Biochemist: The target is a phage gp6-like head-tail connector protein, or possibly one domain of it, and the binder is a nanobody.

Target sequence: MVDLLADLKKRMHIFHNSEDDNLQRILNESQAYVKDKTGFDESNERAKTLVLERARYAYNDSLEFFEDNFLGELLGLSITQLKGDSEDGET

Starting nanobody: EVQLVESGGGLVQPGGSLRLSCVGSGRGTDFASMGWYRQAPGQEPEFLARIFRGGSIIYADSVKGRFTISRDLAKSTVYLQMDYLKPEDTAVYYCNAIIRRYLDEAWGQGTQVTVSS

Structure prediction before any mutation:
């Protein structure tokens, strides 16, 4: 994980540093949320996208829409943990 | 679909003032935020100001104290009051809106502001 803050600012067209503390706080909260819901951190590319999108929704005071908009992706990613375990157990 | 239409640009002398307006229309004018950017010839786009639905405001350092963003929620309109204009403020000014449900962006066509003697 290199620089979620830089990625977030690029995604949102933020060209200044005056909000970096607030943006980092939002990112930390979003990382915790996605880890809790999917079991993955931002080293997984799908989880990273979810972290950045949740942060974008939080920044825009639209967080009440995030879960509904991304429910399918949250569930789809969390299920891949289970598939990774069970496939090798069969003969 | 959402349409943004800027107005209020023009020619002004250094030290002068202009007020830009941006009116949103069409389906889905429930904006999460509205803001202003500008682009001078040969330059990269520059963020100026943004007002969020809850009323918080952010300004770029380059215009803080000279530019004031405001809004009229009933008219789906955002304003940019620009005071103490300098030749360096010459640019095309663009209105931007973030639409609340999916955070998709809408952009205006731009309005030219020229500051010269």
């Amino acid at each position: 994980m290199v620089d979620l803050l830089a990625d977030l600012k690029k995604r949102m067209h933020i060209f200044h540093n005056s909000e970096d503390d607030n943006l980092q706080r939002i990112l930390n909260e979003s990382q915790a949320y996605v880890k809790d819901k999917t079991g993955f951190d931002e080293s997984n590319e799908r989880a990273k996208t979810l972290v950045l999108e949740r942060a974008r929704y939080a920044y825009n005071d639209s967080l009440e829409f995030f879960e509904d908009n991304f429910l399918g992706e949250l569930l789809g990613l969390s299920i891949t943990q289970l598939k990774g375990d069970s496939e090798d157990g069969e003969t | 679909e959402v349409q943004l239409v800027e107005s209020g640009g023009g020619l002004v002398q250094p030290g002068g003032s202009l007020r830009l307006s941006c009116v949103g229309s069409g389906r889905g004018t429930d904006f999460a935020s509205m803001g202003w950017y500008r682009q001078a010839p040969g330059q990269e786009p520059e963020f100026l100001a943004r007002i969020f639905r809850g009323g918080s405001i952010i300004y770029a350092d380059s215009v803080k104290g000279r530019f004031t963003i405001s809004r009229d929620l009933a008219k789906s309109t955002v304003y940019l009051q620009m005071d103490y204009l300098k030749p360096e403020d010459t640019a095309v000014y663009y209105c931007n809106a973030i639409i609340r449900r999916y955070l998709d962006e809408a952009w205006g066509q731009g309005t030219q502001v020229t500051v010269s003697s």

Where do they meet?

Structural biologist: At a mostly helical patch of the target, running from R56 to N69, with D61 and the separate residue E19 in loops. Every structure and effect on binding here is a computed prediction, not a measurement. Numbering is sequential along each chain, with no antibody scheme.

At the start, the binder's CDR3 lies along this patch, CDR2 meets target E19, Y59 and N60, and framework residues Y37 and F47 reach target H13, F15 and H16.

Biochemist: What happens in the first round, with A32M+E105G?

Structural biologist: The modelled interface deteriorates, so the starting design remains the parent sequence. Binder A32, in CDR1, grazes target N60 and S62, while E105, in CDR3, hydrogen-bonds to target H13. Methionine adds bulk and glycine removes a bonding side chain, but the mutant has no reliable pose to show which matters.

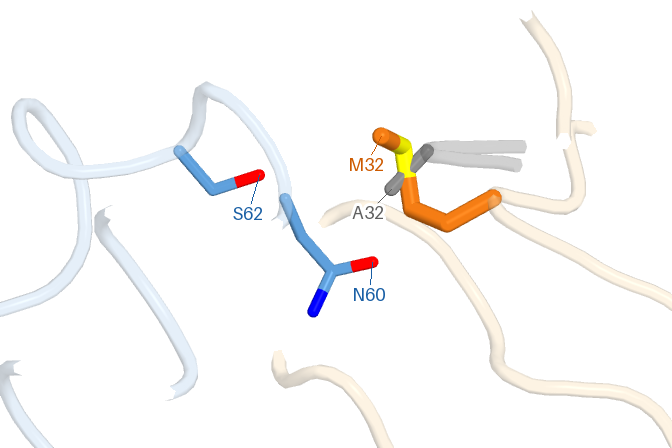
A32M beside target N60 and S62, with the old side chain gray, the new one orange and target residues blue. In every panel, a dashed line is a polar contact in that particular model; the description keeps to bonds found in a majority of the models.

Biochemist: And Y102Q+L103S?

Structural biologist: Predicted binding is about unchanged, and the parent sequence stays. In CDR3, Y102 rests on target N69, and L103 lies against target R56, Y57, N60 and S62. The version with smaller, polar side chains cannot be placed with confidence, so the tie is weak evidence that those contacts are dispensable.

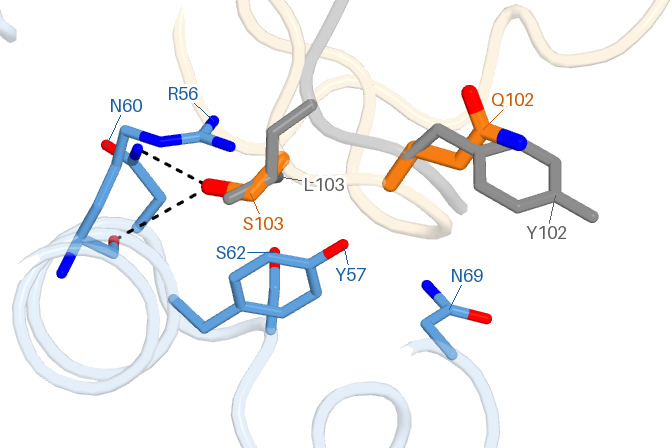
Y102Q+L103S with target R56, Y57, N60, S62 and N69.

Biochemist: What about G54K+E105Q?

Structural biologist: This pair is predicted to boost binding greatly and enters the parent sequence. In CDR2, G54 has no stable contact, whereas K54 lies against target D61 and forms a salt bridge with it. Binder R53 also gains a salt bridge to D61, and binder R100 gains hydrogen bonds to target D61 and S62.

Meanwhile, Q105 gives up the bond to target H13, and the framework loses its contacts with target H13, F15 and H16. Positive charge around the acidic loop plausibly outweighs those losses, though neither mutation is tested alone.

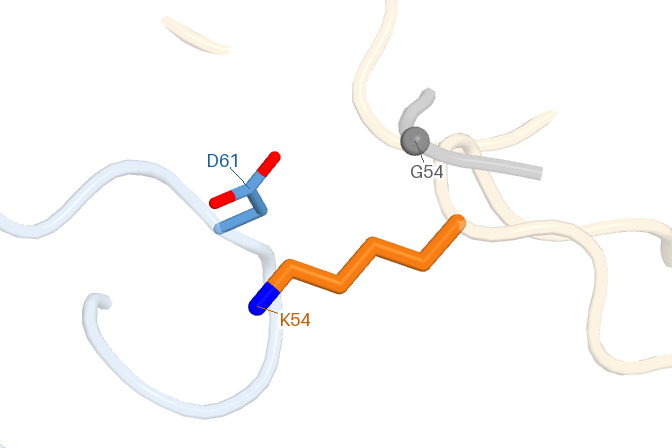
G54K with target D61.

Biochemist: How does S56T+R100P fare?

Structural biologist: It is predicted to be strongly deleterious and is dropped. Binder S56, in CDR2, has no lasting contact. R100, in CDR3, hydrogen-bonds to target D61 and S62, leans on S62 and F65, and pairs with the charge of E64. Proline cannot supply that reach or charge, but without a dependable pose this explanation is tentative.

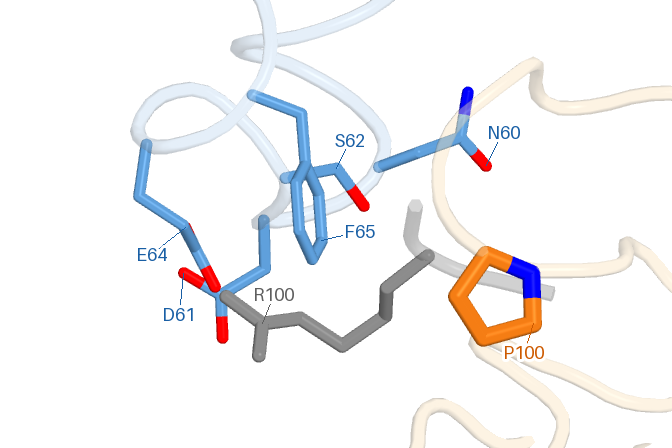
R100P with target N60, D61, S62, E64 and F65.

Biochemist: And R100P+Q105E?

Structural biologist: Predicted binding is sharply reduced, so the parent sequence stands. P100 only brushes target F65, losing arginine's polar contacts, and binder R101 loses a hydrogen bond to target N69. E105 recovers the bond to target H13, and contacts form with target H16, E19 and Y57, but these apparently do not compensate.

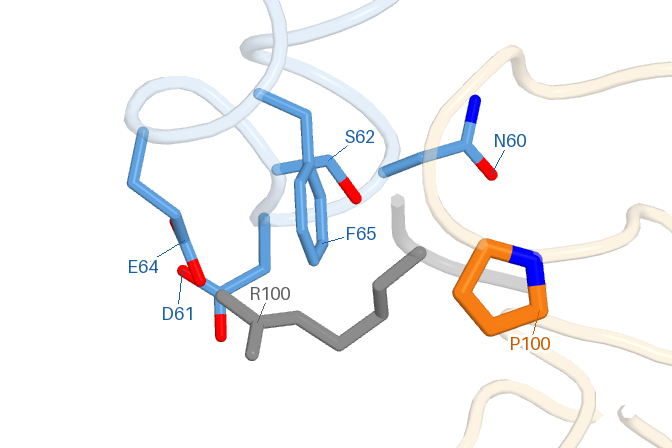
R100P beside target D61, S62, E64 and F65.

Biochemist: What does R100L+Y102R do?

Structural biologist: The modelled interface deteriorates badly, and neither mutation is kept. Leucine preserves contact with target F65 but loses the bonds to D61, S62 and E64. R102 trades tyrosine's contact with target N69 for a backbone hydrogen bond to target Y57, and binder R101 again loses a bond to N69. Hydrophobic contact seems a poor replacement for the polar network here.

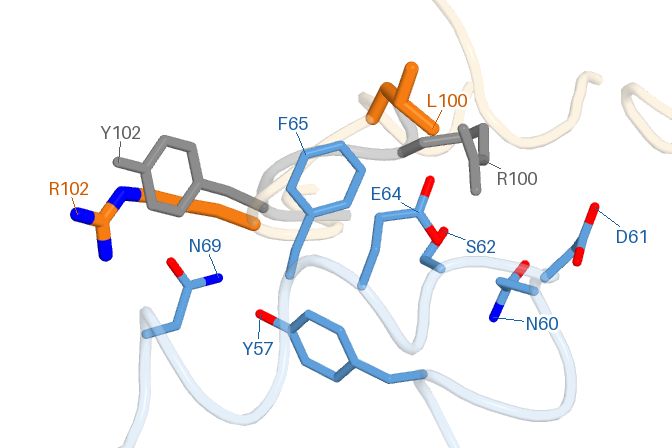
R100L+Y102R with target Y57, D61, S62, E64, F65 and N69.

Biochemist: How about I98L+R100M?

Structural biologist: This is predicted to be very harmful and is also discarded. In CDR3, I98 has no steady partner and L98 only skims target N60. M100, like leucine, keeps target F65 without the polar bonds, and the same R101 bond disappears. New backbone bonds from the binder to target R56 and Y57 do not rescue it.

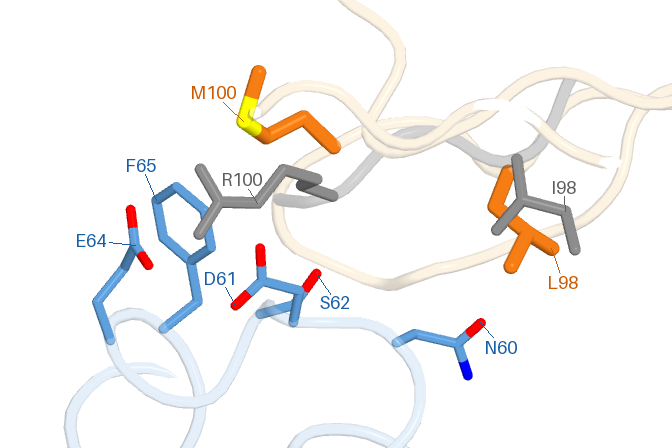
I98L+R100M with target N60, D61, S62, E64 and F65.

Biochemist: And I58A+R100G?

Structural biologist: That is predicted to diminish binding, leaving the parent sequence in place. In CDR2, A58 loses isoleucine's faint contact with target H16 and Y59, while G100 hardly reaches target F65. The pose shifts, and although binder S33 gains a hydrogen bond to target N60, R53 and K54 lose their salt bridges to target D61. Glycine's flexibility may unsettle the loop.

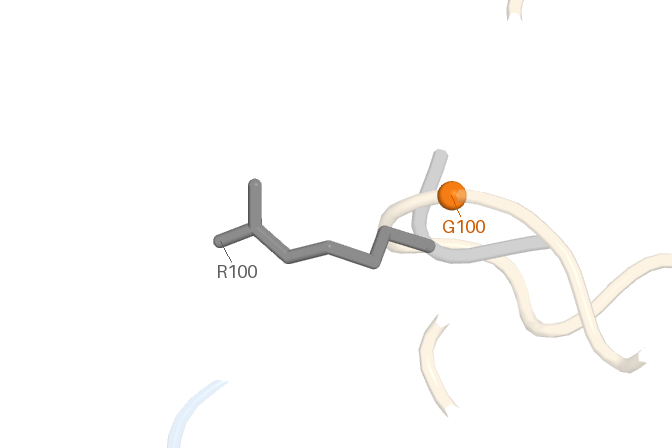
R100G, with the old binder laid onto the new pose and no target residue close enough to draw.

Biochemist: What comes of F52M+L103E?

Structural biologist: Predicted binding is greatly reduced, and the pair is set aside. F52, in CDR2, rests against target Y59, and L103 against target R56, Y57 and N60. Removing an aromatic ring and putting a charge at a packed position could both be costly, though no trustworthy pose emerges to confirm either.

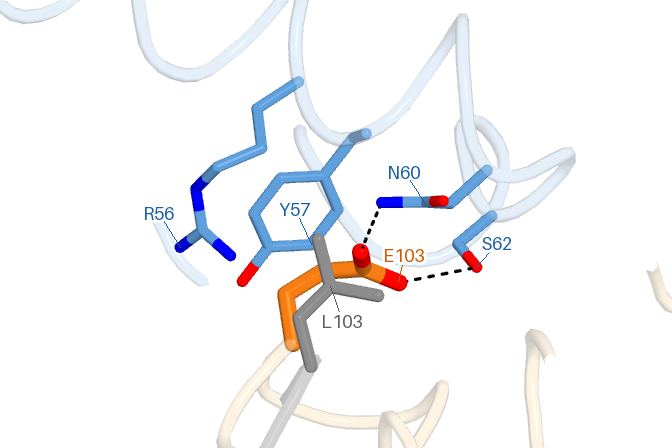
L103E with target R56, Y57, N60 and S62.

Biochemist: What about I58Y+R101M?

Structural biologist: It is predicted to be deleterious and is not carried forward. Y58 makes fuller contact than isoleucine, lying against target H16 and E19 and hydrogen-bonding to E19. In CDR3, M101 keeps the contact with target F65 and the backbone bond to N69, but loses arginine's side-chain bond to N69. That loss may contribute, although the contacts alone do not settle it.

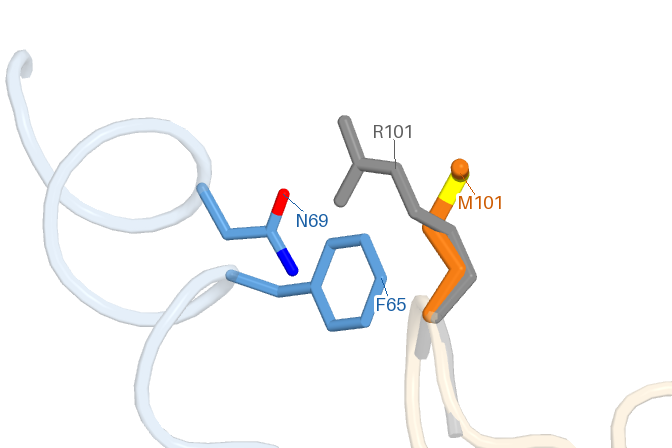
R101M with target F65 and N69.

Biochemist: And F52Y+R101W?

Structural biologist: The modelled interface deteriorates severely, so the parent sequence holds. Tyrosine adds a hydroxyl to the ring that meets target Y59, and tryptophan puts a rigid, bulky ring where arginine meets target F65 and N69. Crowding is possible, but the mutant's placement is too uncertain to tell.

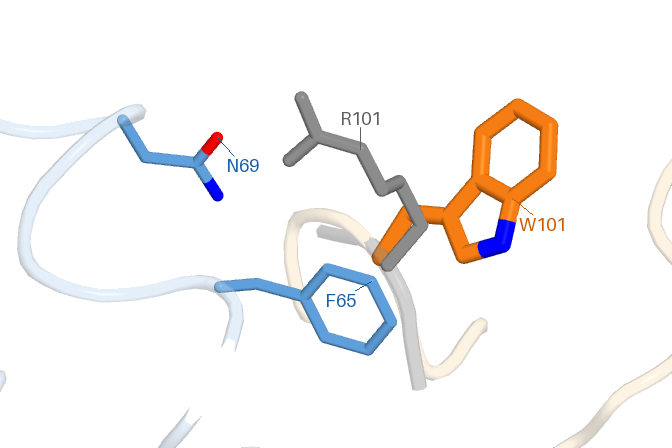
R101W with target F65 and N69.

Biochemist: How does S33N+R100P turn out?

Structural biologist: The modelled interface improves, and both mutations join the parent sequence. In CDR1, S33 has no stable contact, while the longer N33 hydrogen-bonds to target N60. P100 retains the backbone bond to target S62 and the contact with F65. Binder R53 takes over the salt bridge to target E64, and both R53 and K54 exchange their salt bridges to target D61 for hydrogen bonds involving backbone.

Proline appears in two poor earlier rounds, so its effect seems to depend on context. N33 may support an arrangement in which CDR2 supplies the charge that CDR3 gives up.

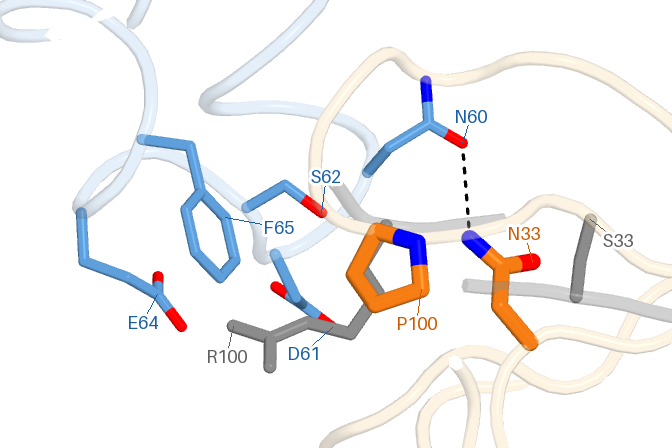
S33N+R100P with target N60, D61, S62, E64 and F65.

Biochemist: What does F31L+S56T do?

Structural biologist: It is predicted to be beneficial and gives the new parent sequence. Neither binder position 31, in CDR1, nor 56, in CDR2, holds a steady target contact before or after, so the contacts do not explain the gain.

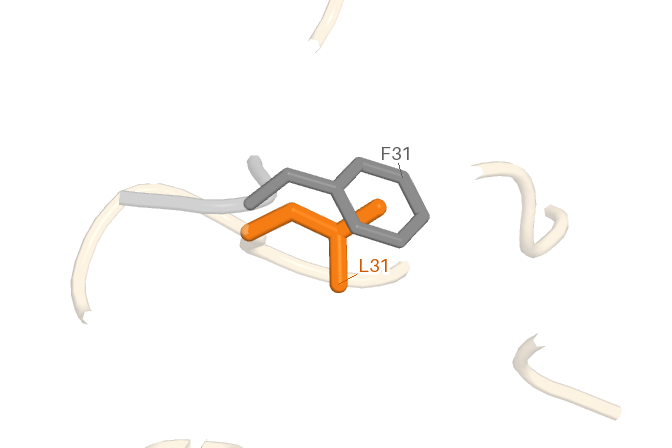
F31L, with no target residue close enough to draw.

Biochemist: And Y102H+L103F?

Structural biologist: These mutations are predicted to diminish binding greatly and are dropped. Histidine shrinks the ring that meets target N69, while phenylalanine may be too large for leucine's place against target R56, Y57 and N60. With no reliable pose, that remains an inference.

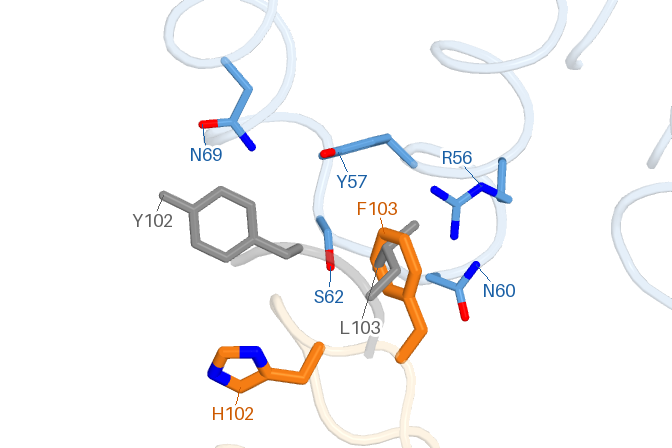
Y102H+L103F with target R56, Y57, N60, S62 and N69.

Biochemist: How about F52N+K54N?

Structural biologist: The pair is predicted to be very harmful, and the parent sequence stays. F52 covers target Y59 and N60, whereas N52 only grazes E19 and Y59. K54 lies along target D61 and bonds to it through its backbone, whereas N54 scarcely reaches it. Binder P100 also loses its bond to target S62. New contacts from binder F47 and R50, to target H16 and Y59 respectively, apparently cannot replace the lost packing.

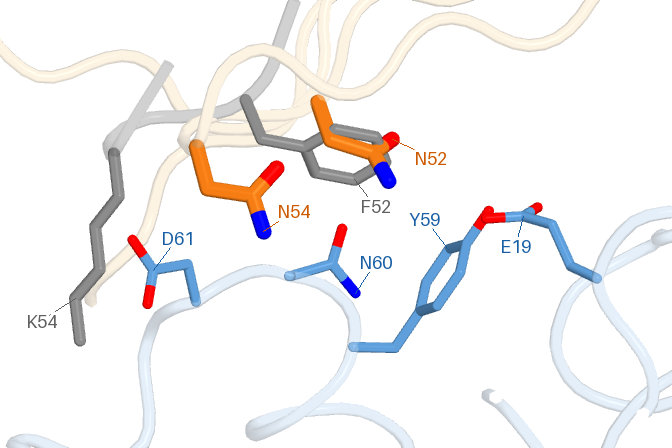
F52N+K54N with target E19, Y59, N60 and D61.

Biochemist: And R53H+R101K?

Structural biologist: Predicted binding is much reduced, so neither is kept. R53 hydrogen-bonds to target D61 and forms the salt bridge to E64, which a shorter, mostly neutral histidine is unlikely to sustain. Lysine keeps the charge of R101 but may fit differently against target F65 and N69. The mutant has no dependable pose, and the two effects cannot be separated.

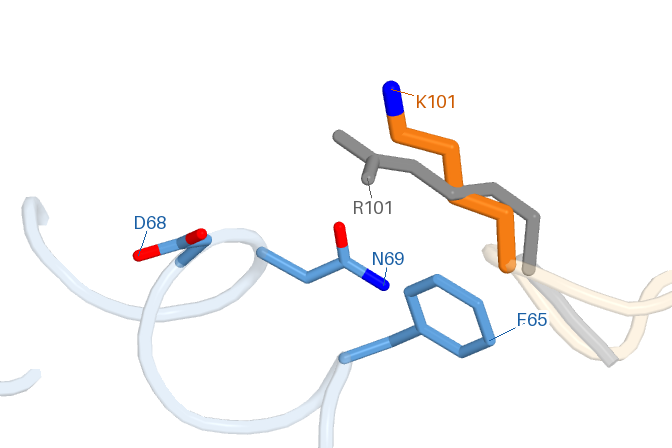
R101K with target F65, D68 and N69.

Biochemist: Which design comes out best overall?

Structural biologist: The one carrying F31L+S33N+G54K+S56T+R100P+E105Q. Its predicted binding is greatly improved over the start, and its interface is modelled with confidence.

Final nanobody: EVQLVESGGGLVQPGGSLRLSCVGSGRGTDLANMGWYRQAPGQEPEFLARIFRKGTIIYADSVKGRFTISRDLAKSTVYLQMDYLKPEDTAVYYCNAIIPRYLDQAWGQGTQVTVSS

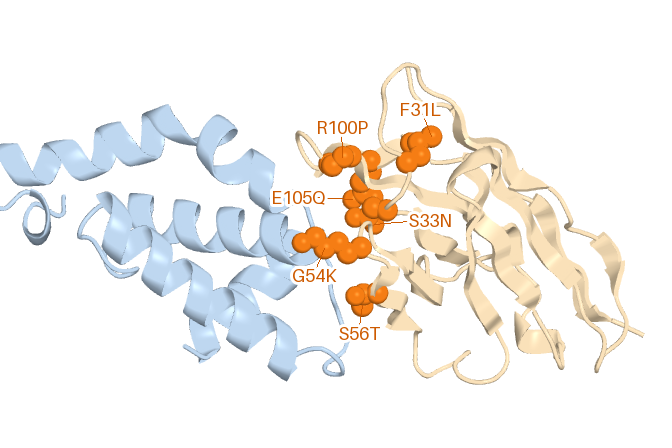
The whole final complex, with the target pale blue, the binder pale orange and side chains that differ from the start as orange spheres.

Biochemist: What does this target want from a binder?

Structural biologist: The predictions favor long, basic side chains at binder positions 53 and 54 against target D61, with R53 also reaching E64. They favor phenylalanine at 52 over target Y59 and N60, an amide at 33 bonding to N60, and leucine at 103 against target R56, Y57 and N60. Binder P100, R101 and Y102 cover target F65 and N69, while I58 and I98 add contacts with target E19 and N60, respectively. At 100, proline is favored only alongside N33, and otherwise arginine fares best.

They disfavor losing the polar contacts around target D61, S62 and E64 without replacement, substituting binder F52 or R101, and putting glutamate or phenylalanine at 103. Contacts near target H13 appear expendable. Because the mutations come in pairs, these preferences are firmer for combinations than for any single residue.